The target was a bacterial carboxypeptidase regulatory-like domain-containing protein.

Target sequence: MQYRIWLLIFTFFIIVSCEKAPETKAIITVNDINGNPVQGATVWLSQNGQISPQGTVSNISDQQITDSQGQTVHIFDLEKVLNIDAQKTQGNDFLSGSDVIKLVKNETVFKTVQIN

Starting antibody Fv, numbered sequentially along each chain: VH: QVQLPESGPRLVKPSETLSLTCSVSGEVDKNVAITWTWIRQHPGKGLEWIGNIQQDGDTNYSPSLKTRLTISIDTSKNQFYLRLNSATAADTAVYYCARAIPEFTPRGPYPGTMDVWGQGTTVTVSS VL: DIVMTQSPLSLPVTPGEPASISCRSSQSLLDSYGNNDLDWYLQKPGQSPQLLIYLDSNRYSGVPDRFSGSGSGTYFTLKISRVEAEDVGVYYCMQSIHGRFTFGQGTKVEIK

All structures, and every judgment that a swap helped, hurt or preserved binding, were computed rather than measured.

## Variant 1

Predicted binding after heavy Ala33 to Pro, Gln54 to Asp, Gln55 to Ser and Pro102 to Arg was weaker than for the starting design. Heavy Ala33 had rested against target Ile65, heavy Pro102 against target Trp44, and heavy Gln54 had hydrogen-bonded to the backbone of target Thr89. The variant could not be placed reliably, leaving the cause unresolved.

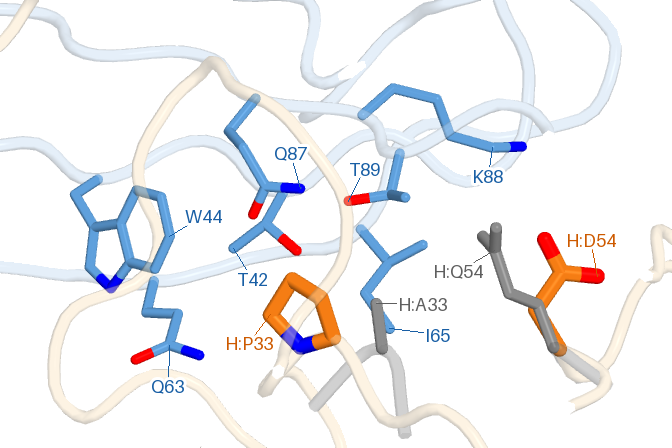
Heavy Gln54 to Asp and Ala33 to Pro are overlaid on the earlier pose near target Ile65 and Thr89, with old side chains gray, new ones orange and target residues blue. These views use one predicted model apiece and draw its polar contacts as dashes; some don't hold up in repeat predictions, and the text doesn't count them.

## Variant 2

Following heavy Pro102 to Glu and Pro109 to Gly, with light Asp31 to Asn and His98 to Lys, the target was predicted to be bound far better. In CDR-H3, Glu102 kept proline's contact with target Trp44 and added hydrogen bonds to target Thr42 and Gln87, which proline's side chain cannot make. Heavy Gly109 traded packing for a backbone hydrogen bond to target Gln87. Light Lys98 formed a salt bridge with target Asp93, while light Asn31 made no steady contact.

The pose shifted, bringing heavy Tyr110 against target Thr89. Better polar pairing probably helped, though no swap was isolated. This became the working design.

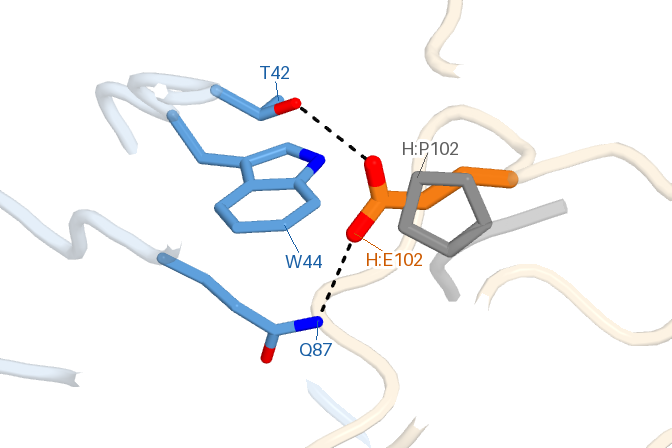
Heavy Pro102 to Glu is shown with target Thr42, Trp44 and Gln87.

## Variant 3

The computed effect of heavy Tyr110 to Trp, with light Ser32 to Arg, Ile97 to Met and Arg100 to Gln, was strongly detrimental. Heavy Tyr110 had lain along target Thr89 and the Gly91–Asp93 loop, hydrogen-bonding to the Gly91 backbone, and light Arg100 had held target Asn92. No dependable pose emerged, perhaps because both contacts with that loop were disturbed.

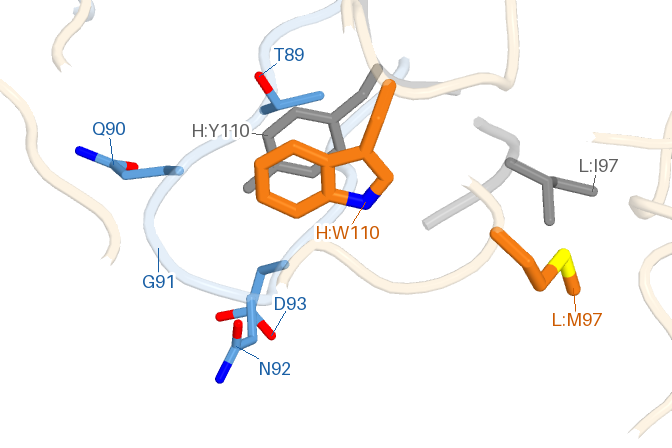
Heavy Tyr110 to Trp and light Ile97 to Met appear beside target Thr89 through Asp93.

## Variant 4

Heavy Gln54 to Leu, Ala100 to Arg, Glu102 to Arg and Gly109 to Arg amounted to a large downgrade in predicted binding. Heavy Glu102 and Gly109 had both hydrogen-bonded to target Gln87. Three bulky cations in CDR-H3 may have disrupted this arrangement, but the pose was too uncertain to tell.

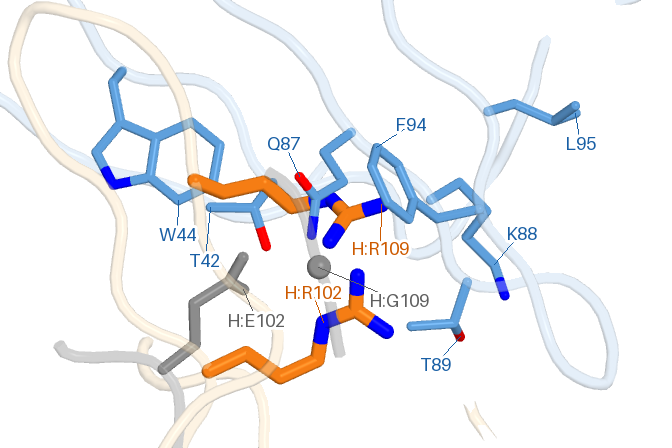
Heavy Glu102 to Arg and Gly109 to Arg are overlaid on the earlier pose near target Thr42, Trp44 and Gln87.

## Variant 5

Once heavy Tyr110 to Thr was introduced, the modelled interaction weakened sharply. This lone swap left no trustworthy pose. Threonine retained a hydroxyl but was presumably too short to reach target Gly91 or replace the ring's packing along that loop.

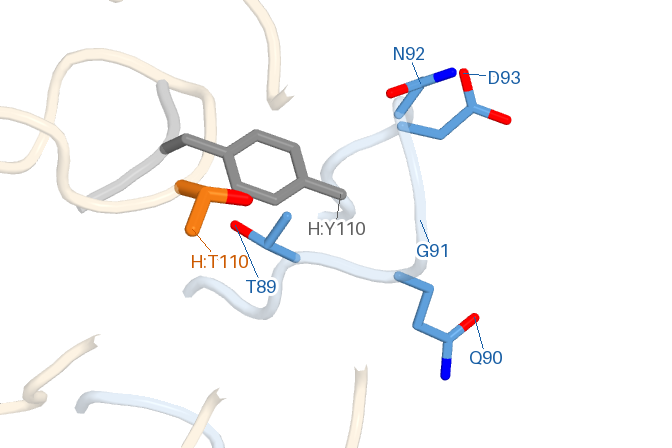
Heavy Tyr110 to Thr is shown with target Thr89 through Asp93.

## Variant 6

The binder carrying heavy Ala33 to Arg, Pro106 to Asp and Pro111 to Thr, with light Asn31 to Gly, was predicted to fall far short of the working design. Heavy Pro106 had covered target Trp44, Val57 and Ile60, and heavy Pro111 had met target Thr89. A carboxylate would probably suit the hydrophobic Trp44 patch poorly, and losing two prolines may have loosened CDR-H3. The new contacts could not be determined.

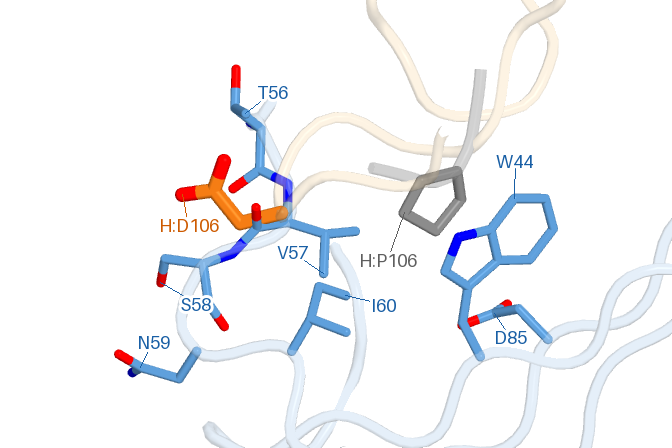
Heavy Pro106 to Asp is overlaid on the earlier pose near target Trp44, Val57 and Ile60.

## Variant 7

Predicted binding after heavy Tyr110 to Ser was much weaker. Serine touched target Phe94 instead of the Gly91 loop, and the pose shifted. Hydrogen bonds from heavy Asn60 to target Asn92 and from heavy Gly109 to target Gln87 disappeared, suggesting that tyrosine had anchored the working design's pose.

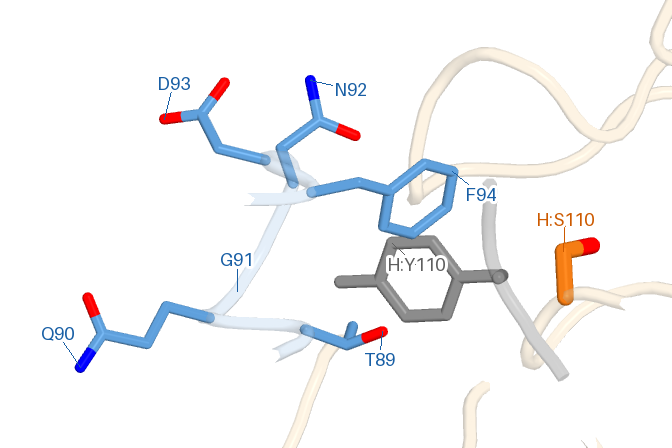
Heavy Tyr110 to Ser appears beside target Thr89 through Phe94.

## Variant 8

Following heavy Pro106 to Gly, Gly109 to Pro and Tyr110 to Gly, with light Lys98 to His, the target was expected to be bound far worse. The swaps stripped two packing side chains from CDR-H3 and removed the lysine paired with target Asp93. With no credible pose, these losses could not be weighed separately.

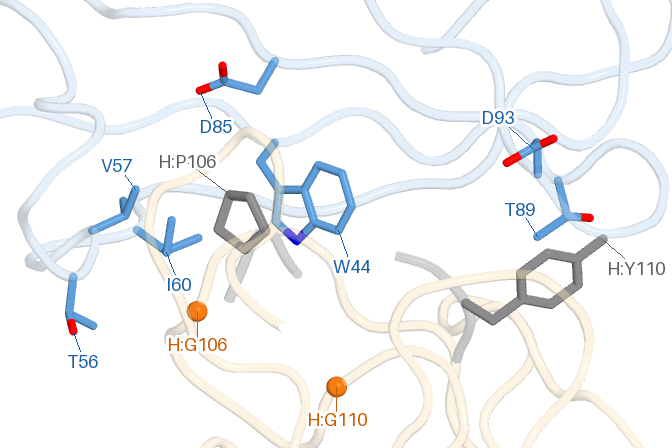
Heavy Tyr110 to Gly and Pro106 to Gly are overlaid on the earlier pose near target Trp44, Val57, Thr89 and Asp93.

## Variant 9

The computed effect of heavy Phe104 to His, Tyr110 to Ser and Met114 to Ile, with light Arg59 to Thr, was favorable. Heavy Phe104 had only grazed target Ile60 and Gln63. Histidine settled against target Trp44 and Ile60 and hydrogen-bonded to target Ser58 and Asp85, its polar ring suiting this mixed surface. In a shifted pose, the backbone of heavy Ser110 bonded to target Gln87. Heavy Ile114 made no steady contact, and light Thr59 merely brushed target Gln54.

Since serine alone had hurt, the accompanying swaps apparently compensated, most plausibly through histidine, although it was not tested separately. All four entered the working design.

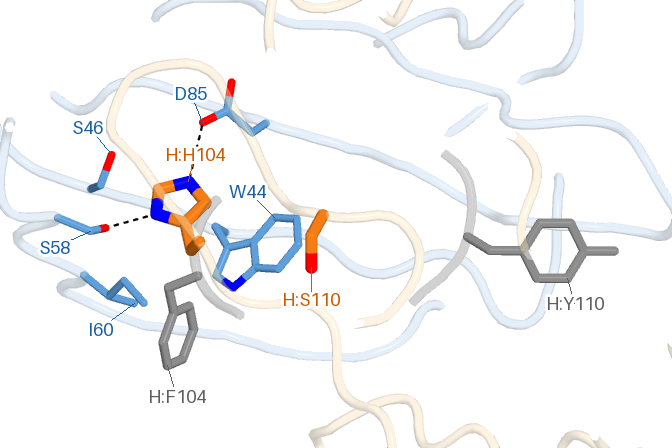
Heavy Tyr110 to Ser and Phe104 to His are shown with target Trp44, Ser58, Ile60 and Asp85, the old binder overlaid on the new pose.

## Variant 10

Light Ser57 to Pro counted as an upgrade to predicted binding. This CDR-L2 serine had skimmed target Gln54 and Gly55, whereas proline packed against Gln54. The backbones of heavy His104 and Thr105 gained hydrogen bonds to target Ser58, although heavy Gly109 lost its bond to target Gln87. The rigid ring may have helped seat this stretch of the target against CDR-H3. The swap was carried forward.

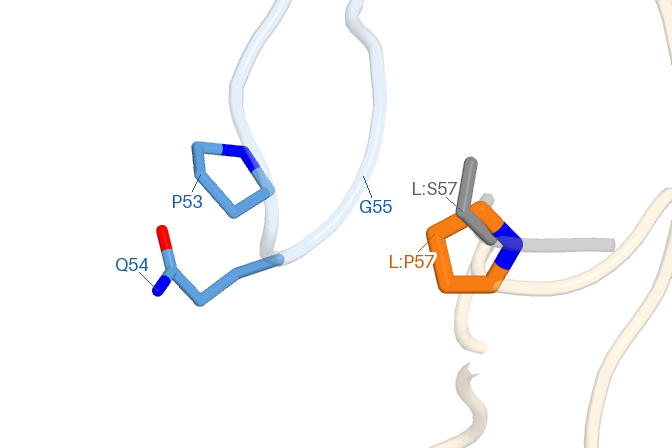
Light Ser57 to Pro appears beside target Pro53, Gln54 and Gly55.

## Variant 11

Once heavy Glu102 to Asn, His104 to Phe, Gly109 to Pro and Ser110 to Tyr were introduced, the modelled interaction weakened greatly. No reliable pose remained. Phenylalanine could not reproduce histidine's side-chain bonds to target Ser58 and Asp85, and the shorter asparagine may have missed target Thr42 and Gln87. Restoring tyrosine did not rescue the combination.

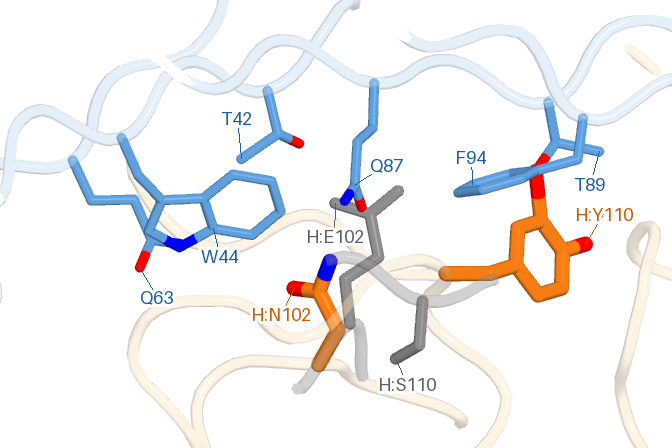
Heavy Ser110 to Tyr and Glu102 to Asn are shown with target Thr42, Trp44, Gln87 and Phe94.

## Variant 12

The binder carrying heavy Asn60 to Asp, Glu103 to Asp and Pro111 to Ala, with light Ser32 to Ile, greatly underperformed the working design in predicted binding. Heavy Asn60 had hydrogen-bonded to the target Gly91 backbone and light Ser32 to target Ser96, while heavy Pro111 had leaned on target Phe94. Losing two side-chain donors and a packing ring could explain the decline, though the pose was unresolved.

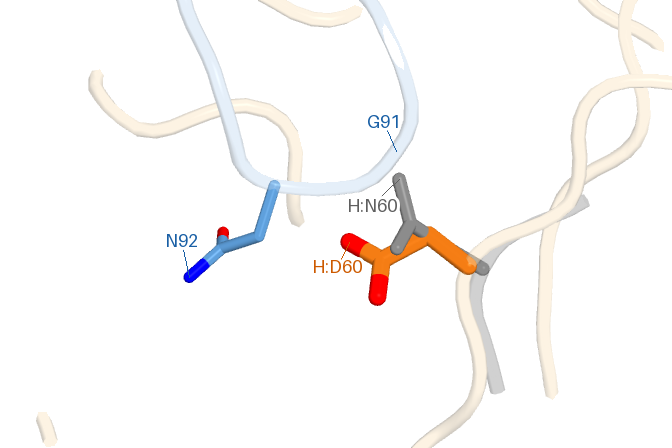
Heavy Asn60 to Asp appears beside target Gly91 and Asn92.

## Variant 13

Predicted binding after heavy Asp56 to Val and Ser110 to Val, with light Tyr33 to Asn and Gly99 to Asp, was far weaker. Heavy Asp56 had formed a salt bridge with target Lys88. Light Tyr33 had spanned target Asp85, Gln87, Phe94 and Ser96 and bonded to the Ala86 backbone. Valine lacked the charge and asparagine probably the reach, but no convincing pose confirmed either explanation.

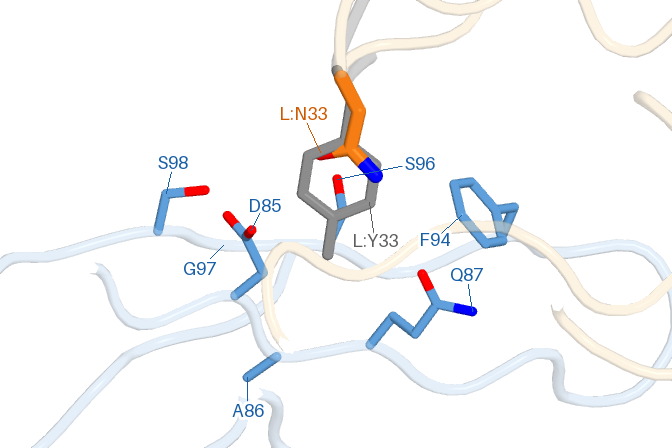
Light Tyr33 to Asn is overlaid on the earlier pose near target Asp85, Ala86, Gln87, Phe94 and Ser96.

## Variant 14

Following heavy Glu102 to Ala, the target was predicted to be bound less well. Alanine still touched target Trp44 but lost the hydrogen bonds to target Thr42 and Gln87, and heavy Pro106 and Arg107 lost their packing against target Ile51. Contacts gained elsewhere did not compensate, suggesting that glutamate's polar end mattered beyond simple packing.

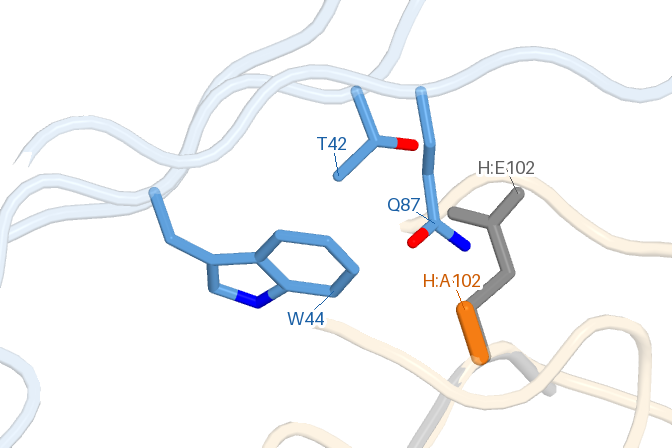
Heavy Glu102 to Ala is shown with target Thr42, Trp44 and Gln87.

## Variant 15

The computed effect of heavy Gln54 to Leu, His104 to Phe and Ser110 to Tyr, with light Lys98 to His, was severely detrimental. Heavy Gln54 had bonded to the target Thr89 backbone, heavy His104 to target Ser58 and Asp85, and light Lys98 had rested on target Asn92. The variant's placement was uncertain, but making two hydrogen-bonding side chains nonpolar plausibly contributed.

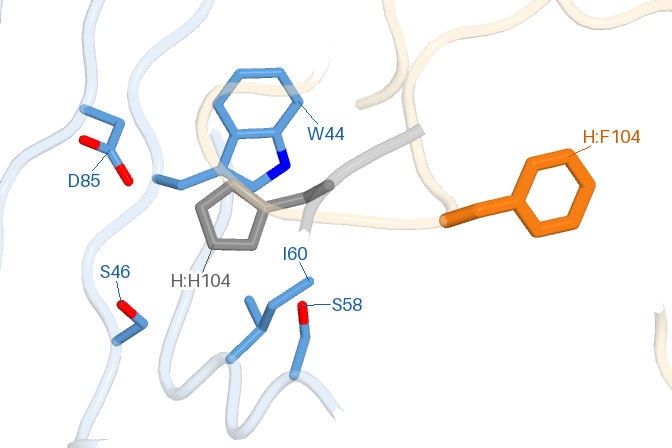
Heavy His104 to Phe is overlaid on the earlier pose near target Trp44, Ser58, Ile60 and Asp85.

## Variant 16

Heavy Gln54 to Glu, Glu102 to Pro, His104 to Phe and Pro111 to Leu represented a major downgrade in expected binding. The CDR-H3 side chains that had bonded to target Thr42, Gln87, Ser58 and Asp85 were removed together. That probably undermined the grip around target Trp44, although no firm pose was obtained.

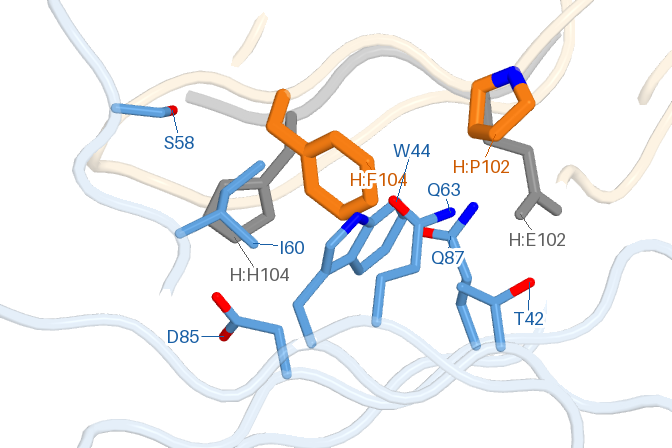
Heavy His104 to Phe and Glu102 to Pro are overlaid on the earlier pose near target Thr42, Trp44, Ser58 and Asp85.

## Variant 17

Once heavy Thr105 to His, Pro106 to Leu and Gly109 to Asn were introduced with light Tyr33 to Asp, the modelled interaction weakened drastically. Heavy Thr105 had contacted target Thr56, and heavy Pro106 had nestled among target Gly49, Ile51 and Thr56–Ser58. Larger residues may have fitted poorly there, and light Asp33 may have repelled target Asp85. The pose was too doubtful to decide.

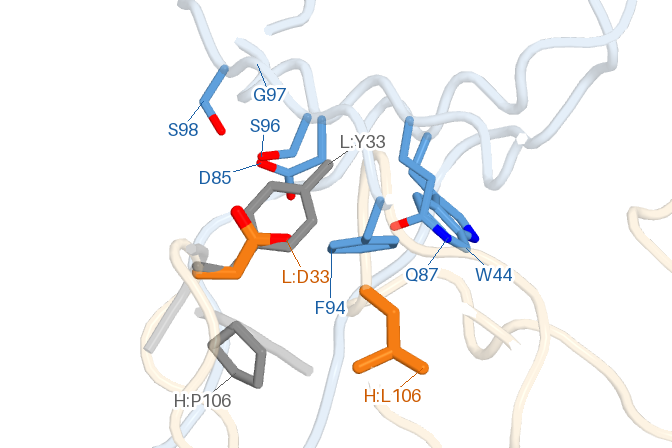
Light Tyr33 to Asp and heavy Pro106 to Leu are overlaid on the earlier pose near target Trp44, Asp85 and Phe94.

## The resulting design

Variant 10, which included the swaps from variants 2 and 9, was best overall. It had a confidently modelled interface and far better predicted binding than the start.

Final sequence: VH: QVQLPESGPRLVKPSETLSLTCSVSGEVDKNVAITWTWIRQHPGKGLEWIGNIQQDGDTNYSPSLKTRLTISIDTSKNQFYLRLNSATAADTAVYYCARAIEEHTPRGGSPGTIDVWGQGTTVTVSS VL: DIVMTQSPLSLPVTPGEPASISCRSSQSLLNSYGNNDLDWYLQKPGQSPQLLIYLDPNTYSGVPDRFSGSGSGTYFTLKISRVEAEDVGVYYCMQSIKGRFTFGQGTKVEIK

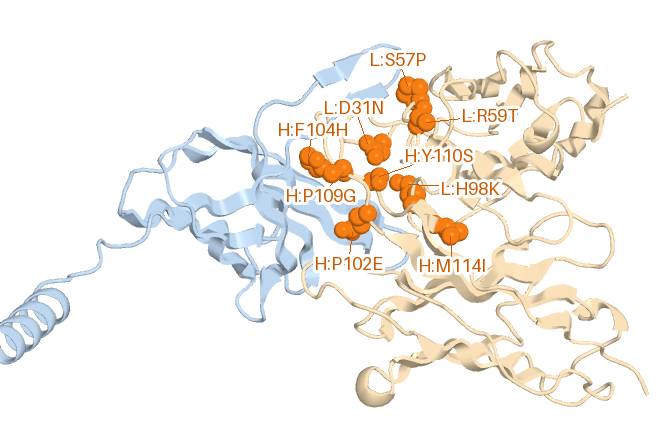
The whole final complex is shown with the target pale blue, the binder pale orange and side chains differing from the start as orange spheres.

The predictions favored a CDR-H3 that combined packing on target Trp44 with hydrogen bonds around it: glutamate at heavy 102 for target Thr42 and Gln87, and histidine at heavy 104 for target Ser58 and Asp85. They also favored proline at light 57 against target Gln54. Less directly, grouped swaps supported keeping prolines at heavy 106 and 111, tyrosine at light 33, hydrogen-bond donors at heavy 54 and 60, and an acid at heavy 56 facing target Lys88.

Heavy 110 depended on context, with tyrosine suiting the earlier pose and serine accommodated in the later one. The predictions argued against shrinking that tyrosine on its own or trimming heavy Glu102 and, more tentatively, against crowding CDR-H3 with arginines or placing acids at heavy 106 and light 33.